The target is a portion of ModE, the molybdate-sensing regulator of molybdenum transport in Enterobacterales, and the binder is a 121-residue nanobody. All structures and binding effects here are predictions, and none has been measured.

Target: MQQHVDVLLADGKTRLKVALTAQSGERLGLEEGKEVLILLKAPWVGITQDATIARAADNQLSGTISHIERSAEQCEVLMALPDGQTLCATIPAADAATLKEGDDVIAWFNADSVIIATLC

Starting nanobody: DVQLVESGGGLVQAGGSLRLSCAASGFTSDSSGSYWGRQAPGKGREWVSDIGRYDDNKYYASSVKGRFTISRDNAKNTLYLQMNNLKPEDTALYYCVKPGYSPDKPPEIVWGQGTQVTVSS

Computed backbone of the complex, before any changes:
């Protein structure tokens, strides 16, 4: 059985939806106000400039491409967030064909793709 | 495999009503967000309406607000679009969209084939 929690990012405005089991929430001691780390695996992050596509996803983060590393089948996209952090996505080369450094883009990902960690 | 199948389209006179359905199958876990889009002949795709996966908040394009109602039945994995007071401008191929997620592969967007709605004047 999955539960959902909202995680407020350090900018004080952006909320991410995170799906986890009730058992995981209890094991991590999750409660309102607890500080957590959010981890995303690059292959689990989509990149789009089409807001209608991003709108369908559980989570969206807007930012600007700071670097693209291209290979034959995949591209690694680094995206600068407004708070100064960097998000990494690994996407198919075809999806990155028209993207370039400096482009405004939207990272999108499922609530199930968000990993929560606690600081001990 | 994941699949979206739209139904309920057809020919209707202006002022009429249609109810579209989008049946989802093959999705492995929780429903992701869902929306209806449309594409009129010779035009680009247009977002029409979406519904929040967890909070049931409903959102509409200004051109359909007050006339269209989105809803879902999670037990049947089906998304609905009730379209009232239809206008010739609503003539389009209507399709549903869901993100497809798998822990072992990149995210993808799943598109239905669409169902044609034609509104005669």
């Amino acid at each position: 059985m999955q539960q959902h929690v909202d995680v407020l990012l350090a900018d004080g405005k952006t909320r991410l939806k995170v799906a986890l089991t009730a058992q995981s929430g209890e094991r991590l001691g999750l409660e309102e106000g607890k500080e957590v780390l959010i981890l995303l695996k690059a292959p689990w992050v989509g990149i789009t400039q089409d807001a209608t596509i991003a709108r369908a996803a559980d989570n969206q983060l807007s930012g600007t491409i700071s670097h693209i590393e291209r290979s034959a089948e995949q591209c690694e996209v680094l995206m600068a967030l407004p708070d100064g952090q960097t998000l990494c996505a690994t996407i198919p080369a075809a999806d990155a064909a028209t993207l370039k450094e400096g482009d405004d883009v939207i990272a999108w990902f499922n609530a199930d793709s968000v990993i929560i960690a606690t600081l001990c | 495999d994941v699949q979206l199948v739209e139904s309920g389209g057809g020919l209707v006179q202006a002022g009429g009503s249609l109810r579209l359905s989008c049946a989802a199958s093959g999705f492995t876990s929780d429903s992701s967000g869902s929306y209806w889009g449309r594409q009129a002949p010779g035009k680009g795709r247009e977002w029409v309406s979406d519904i929040g996966r967890y909070d049931d908040n409903k959102y509409y394009a200004s051109s359909v607000k007050g006339r269209f109602t989105i809803s879902r039945d999670n037990a049947k994995n089906t998304l609905y679009l009730q379209m009232n007071n239809l206008k010739p401008e609503d003539t389009a191929l209507y399709y549903c969209v869901k993100p497809g997620y798998s822990p072992d592969k990149p995210p993808e967007i799943v598109w239905g084939q669409g169902t044609q709605v034609t509104v005669s004047s």

Numbering runs sequentially along each chain, with no antibody scheme. The target's site combines a nonpolar patch (Trp44, Val45, Ile53, Ala56, Trp108) with polar residues such as Arg55, Asp58 and Asn110. The nanobody starts with CDR3 across the patch and CDR2 paired with the two charges. Each mutant is compared with the baseline, the best design up to that point.

## Position 104

Here's the takeaway for aspartate 104 to glutamate: predicted binding holds steady. Neither acid makes a lasting contact from this part of CDR3, so the extra methylene seems to have nothing to reach. The baseline stays.

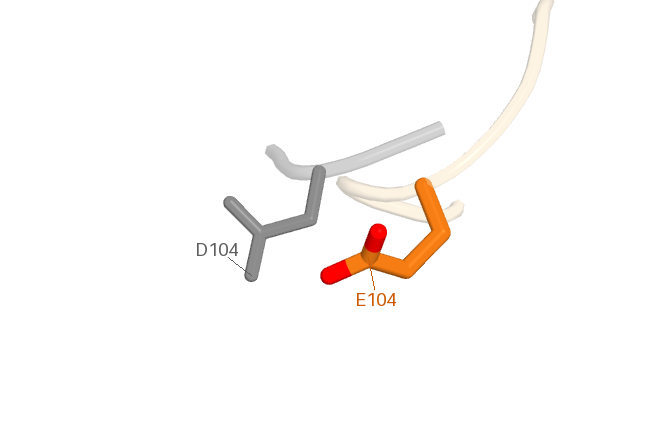
Aspartate 104 to glutamate, with the old side chain gray and the new one orange; target residues, blue in close-ups, are too distant to appear here. The close-ups each come from a single predicted structure, whose polar contacts are dashed; the description keeps to bonds found in a majority of the models.

## Position 30

Following the change of aspartate 30 to serine, the nanobody is expected to bind about as tightly as the baseline. This CDR1 position has no stable partner on the target, with or without its charge, and the mutation is set aside.

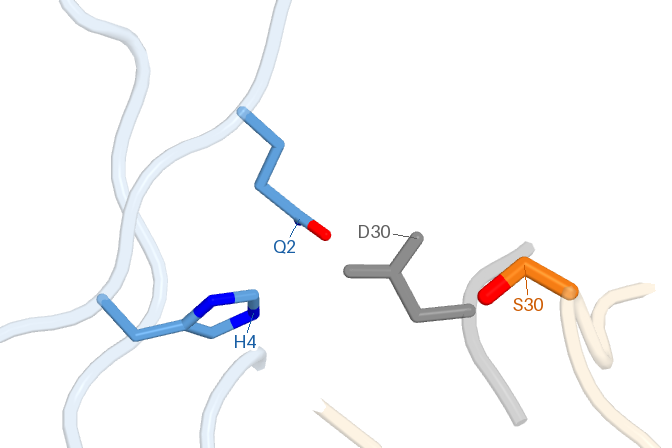
Aspartate 30 to serine, with target Gln2 and His4.

## Position 107

Should proline 107 become alanine, the target is predicted to be held about equally well. In CDR3, alanine gains a main-chain hydrogen bond with target Pro43 and still rests against Trp44 and Trp108, but loses Val45. Binder Tyr101 picks up target Trp44 while losing its bond to the Asn110 backbone, and packing against target Ala56 and Arg55 thins. The gains and losses apparently cancel, and proline stays.

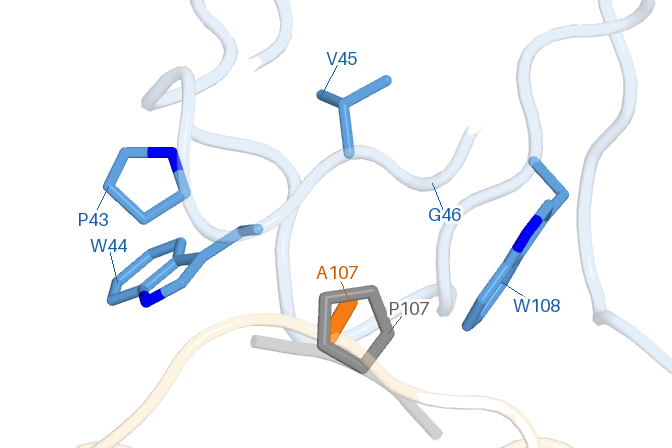
Proline 107 to alanine, with target Pro43, Trp44, Val45 and Trp108.

## Positions 29, 54 and 103

As for serine 29 to histidine, tyrosine 54 to glutamate and proline 103 to lysine, the mutant ends up with worse computed binding and is dropped. It cannot be placed reliably on the target, so only the old contacts are informative. Binder Ser29 and Pro103 merely graze the surface, whereas Tyr54 in CDR2 both packs against and hydrogen-bonds to target His4. Trading that ring for an acid near target Asp58 is a plausible cost, though it is not tested alone.

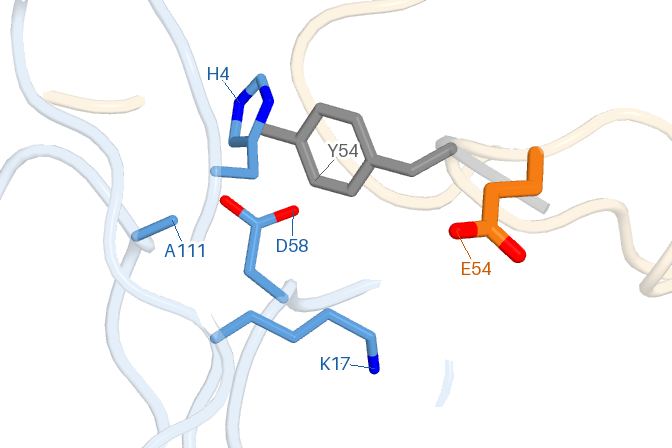
Tyrosine 54 to glutamate, overlaid on the baseline pose, with target His4, Lys17, Asp58 and Ala111.

## Positions 29, 53 and 108

For serine 29 to asparagine, arginine 53 to histidine and glutamate 108 to tyrosine, the takeaway is little change in predicted binding. Binder positions 29 and 108 remain peripheral. In CDR2, histidine replaces the salt bridge to target Asp58 with a hydrogen bond, and binder Tyr54 adds one to the same acid, perhaps compensating. The baseline is unchanged.

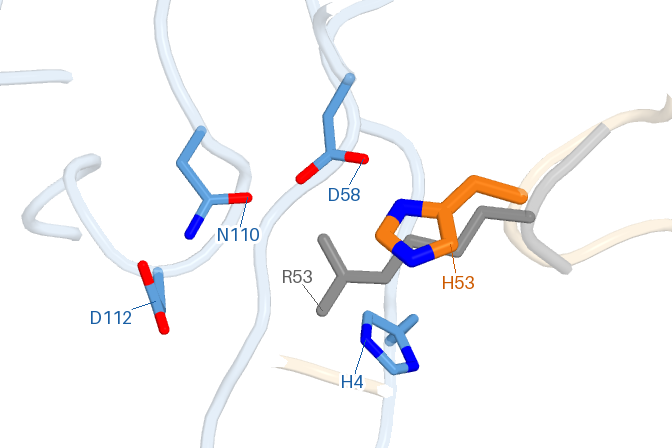
Arginine 53 to histidine, with target His4, Asp58, Asn110 and Asp112.

## Positions 33, 106 and 108

Following glycine 33 to proline, proline 106 to arginine and glutamate 108 to serine, the nanobody is predicted to bind far more tightly. All three enter the baseline.

Where Pro106 in CDR3 only brushes target Pro43, arginine reaches new surface, bonding to the Thr90 backbone and lying against Pro92. Binder Pro33 has no lasting contact but may stiffen CDR1, and Ser108 just skims target Trp108. Elsewhere, binder Tyr54, Gly100 and Tyr101 gain hydrogen bonds to target Asp58, Asn110 and Asp112 respectively, while earlier bonds to Asn110 disappear. This mutant alone cannot apportion the credit.

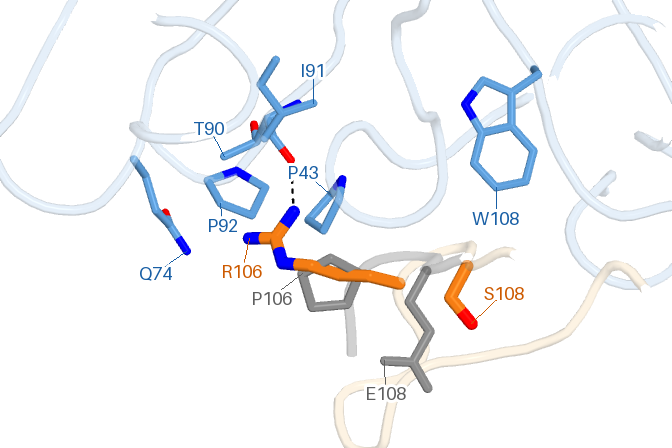
Proline 106 to arginine and glutamate 108 to serine, with target Pro43, Thr90, Pro92 and Trp108.

## Position 106

Should arginine 106 become methionine, the modelled hold on the target weakens. Methionine still lies against target Pro92 but cannot donate a hydrogen bond to the Thr90 backbone, and binder Gly100 also loses its bond to target Asn110. Arginine's polar tip therefore seems to matter beyond its long stem, and it stays.

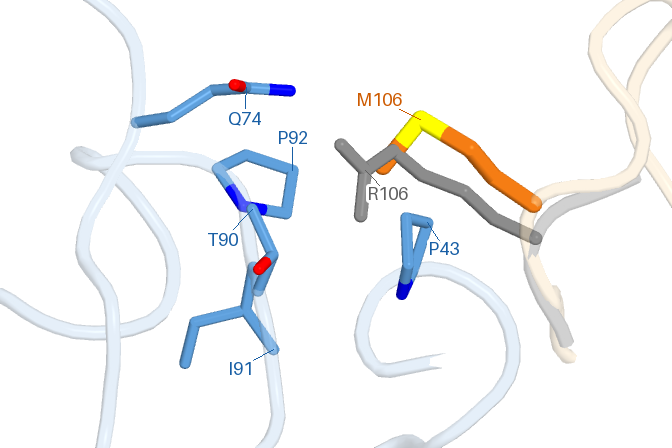
Arginine 106 to methionine, with target Gln74, Thr90, Ile91 and Pro92.

## Positions 50, 100 and 108

As for aspartate 50 to asparagine, glycine 100 to methionine and serine 108 to aspartate, predicted binding ends up worse, and none is kept. The neutral amide in CDR2 forfeits the salt bridge to target Arg55, and Met100 lacks glycine's backbone bond to target Asn110. Binder position 108 remains marginal, while hydrogen bonds from Tyr54 and Tyr101 also go. Any of these losses could contribute.

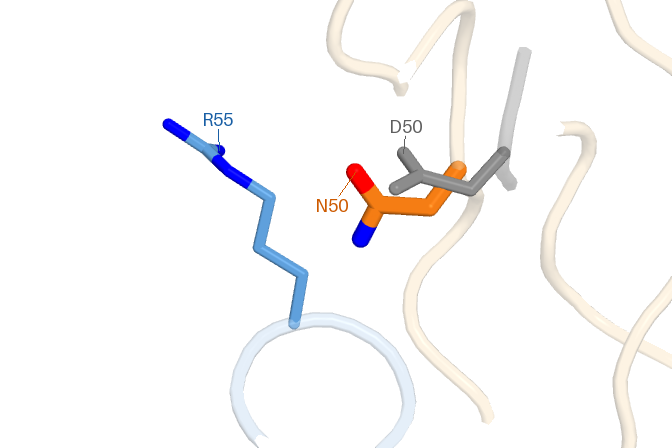
Binder aspartate 50 to asparagine, with target Arg55.

## Position 107 again

The takeaway for proline 107 to alanine on the present baseline is that predicted binding improves, so alanine is carried forward. Unlike proline it has a backbone NH, and the bond to target Pro43 forms again, now with packing on Trp44, Val45 and Trp108 intact. The pose shifts: binder Tyr35 moves onto target Ile53, binder Trp47 and Tyr59 meet target Thr52 and Arg55, and binder Arg45 loses its salt bridge to target Asp50. Since this mutation is neutral in the starting design, its value appears to depend on the changes adopted since.

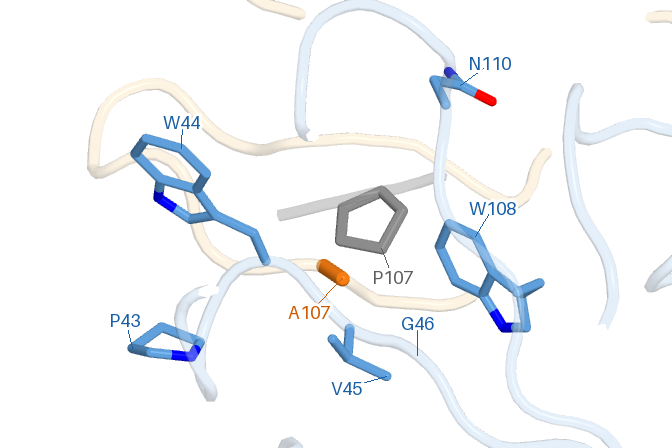
Proline 107 to alanine, with target Pro43, Trp44, Val45, Trp108 and Asn110.

## Positions 99, 105 and 109

Following proline 99 to leucine, lysine 105 to glycine and isoleucine 109 to proline, tighter binding is expected, and these CDR3 mutations join the baseline. Leu99 keeps proline's contacts with target Ile53, Ala56 and Trp108, adding Ala57 and a backbone bond to Asn110. The others shed contacts: Gly105 only grazes target Trp44, and Pro109 retains target Ile53 but loses Asp95 and Trp108. Binder Ser32 and Tyr35 gain hydrogen bonds, while Tyr54 leaves target Asp58. Leucine may fill the nonpolar patch better, but the gain belongs to the set.

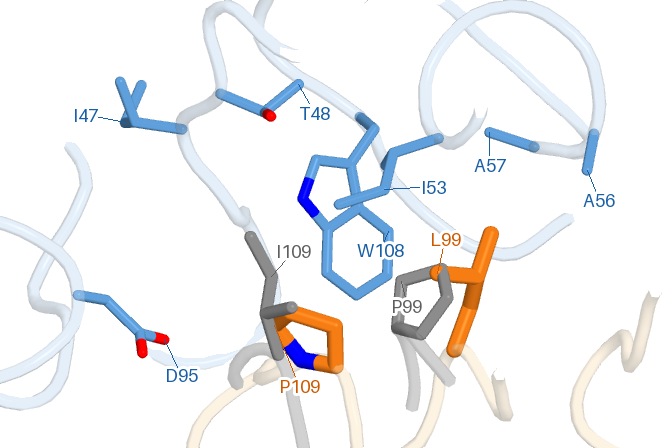
Proline 99 to leucine and isoleucine 109 to proline, with target Ile53, Ala56, Ala57, Asp95 and Trp108.

## Position 108

Should serine 108 become glutamine, the target is predicted to be held far more weakly. By now this serine sits against target Pro92 and hydrogen-bonds to Asp95. Glutamine does neither, and the new bonds from binder Ser32 and Tyr35 vanish too. The longer side chain probably does not fit so close an approach, and serine is retained.

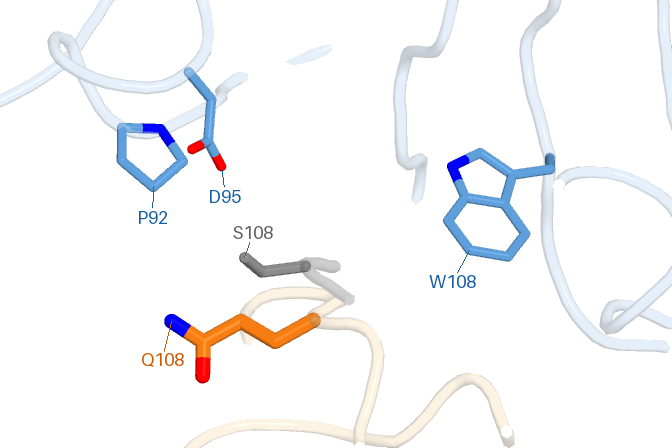
Serine 108 to glutamine, with target Pro92, Asp95 and Trp108.

## Position 33

As for returning proline 33 to glycine, computed binding ends up far worse, so proline stays. Direct contacts hardly explain this, since proline only brushes target Ala56, Asp58 and Asn110, and glycine only Ala56. Binder Leu99 does lose its backbone bond to target Asn110, suggesting that a rigid CDR1 helps position CDR3.

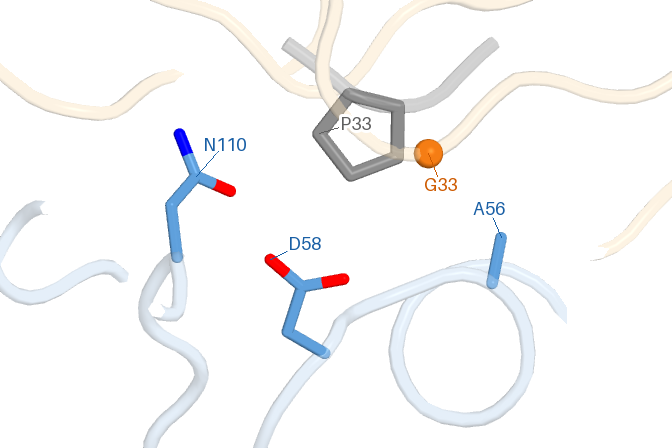
Proline 33 to glycine, with target Ala56, Asp58 and Asn110.

## Positions 53, 101 and 104

Here's the takeaway for arginine 53 to serine, tyrosine 101 to leucine and aspartate 104 to tyrosine: predicted binding deteriorates, and the baseline stands. Serine offers target Asp58 a hydrogen bond in place of a salt bridge. Leucine still covers target Trp44 but loses tyrosine's bonds to Asn110 and Ser113. Position 104 remains out of contact, and binder Arg106 drops a bond to target Thr90. The weakened polar network is the likely cost, with no single mutation isolated.

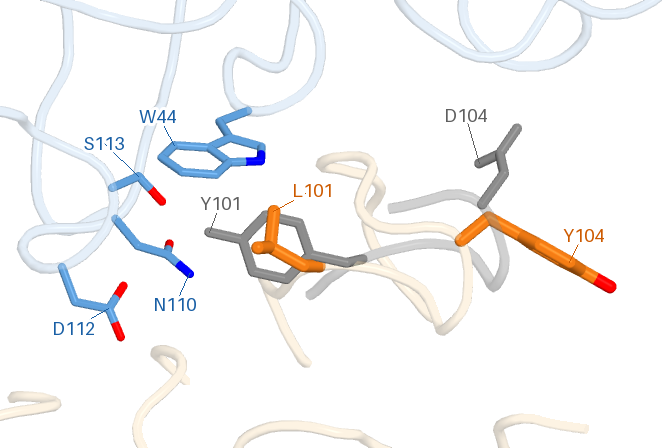
Tyrosine 101 to leucine and aspartate 104 to tyrosine, with target Trp44, Asn110, Asp112 and Ser113.

## Positions 33, 99 and 101

Following proline 33 to glycine, leucine 99 to valine and tyrosine 101 to glutamate, the nanobody is expected to bind far less tightly, and the mutant is discarded. No trustworthy pose emerges. Glycine 33 is already very costly alone, so the other mutations are hard to judge. Valine may underfill leucine's space, and glutamate replaces the ring against target Trp44 with a charge near Asp112.

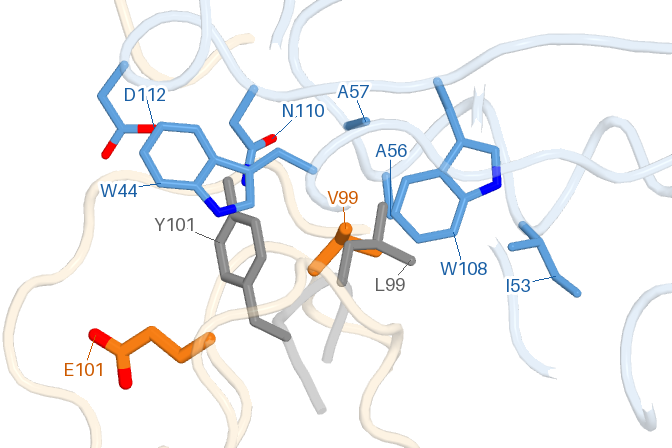
Leucine 99 to valine and tyrosine 101 to glutamate, with target Trp44, Ile53, Trp108 and Asp112.

## Position 99

Should leucine 99 become tryptophan, the modelled grip is far weaker, so leucine remains. The indole keeps target Trp108 but leaves Ile53, Ala56 and Ala57 for Val45, Gly46, Phe109 and Asn110. Hydrogen bonds from binder positions 99 and 32 to target Asn110 are lost, and binder Tyr35 rearranges. The ring seems too bulky for leucine's niche, however much other surface it touches.

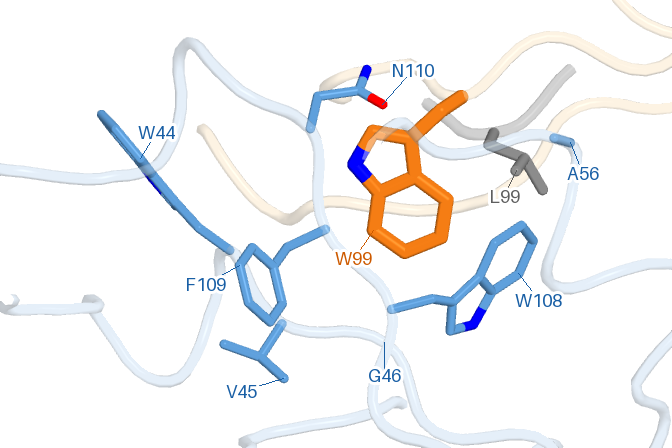
Leucine 99 to tryptophan, with target Val45, Gly46, Trp108, Phe109 and Asn110.

## What this target wants

The best design carries Pro33, Leu99, Gly105, Arg106, Ala107, Ser108 and Pro109. It is predicted to bind far better than the start, with a confidently modelled interface.

Final nanobody: DVQLVESGGGLVQAGGSLRLSCAASGFTSDSSPSYWGRQAPGKGREWVSDIGRYDDNKYYASSVKGRFTISRDNAKNTLYLQMNNLKPEDTALYYCVKLGYSPDGRASPVWGQGTQVTVSS

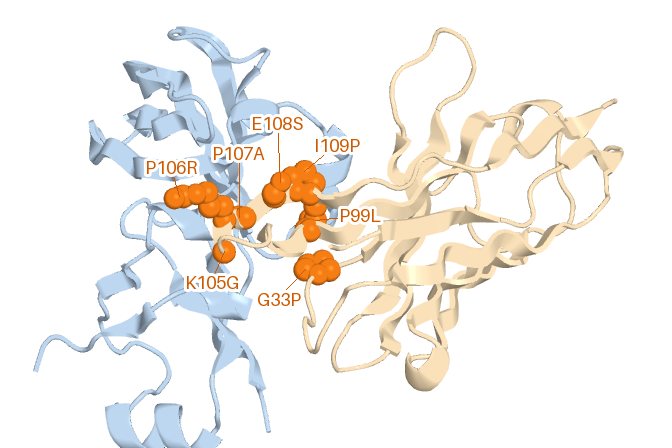
The final complex, with the target pale blue, the nanobody pale orange and side chains that differ from the start as orange spheres.

The predictions favor a CDR3 that covers the nonpolar patch and hydrogen-bonds around it. That means a medium aliphatic side chain at 99 against target Ile53, Ala56 and Trp108, and tyrosine at 101 for target Trp44, Asn110 and Ser113. Further along, they favor arginine at 106 reaching target Gln74 and Thr90, alanine at 107 offering its backbone to target Pro43 in this loop context, and a small hydroxyl at 108 for target Asp95.

Outside CDR3, they favor proline at 33 despite its scant contact. Binder Tyr35, Trp47 and Trp111 supply aromatic packing around target Thr52 and Ile53, and binder Tyr54 covers target His4. Binder Arg53 and Arg45 pair with target Asp58 and Asp50 in the final model.

The changes to avoid are glycine at 33, tryptophan's bulk at 99, a nonpolar tip at 106 and a longer side chain such as glutamine at 108. Replacing binder Asp50, Tyr54, Gly100 or Tyr101 also looks risky, though that evidence comes only from combined mutations.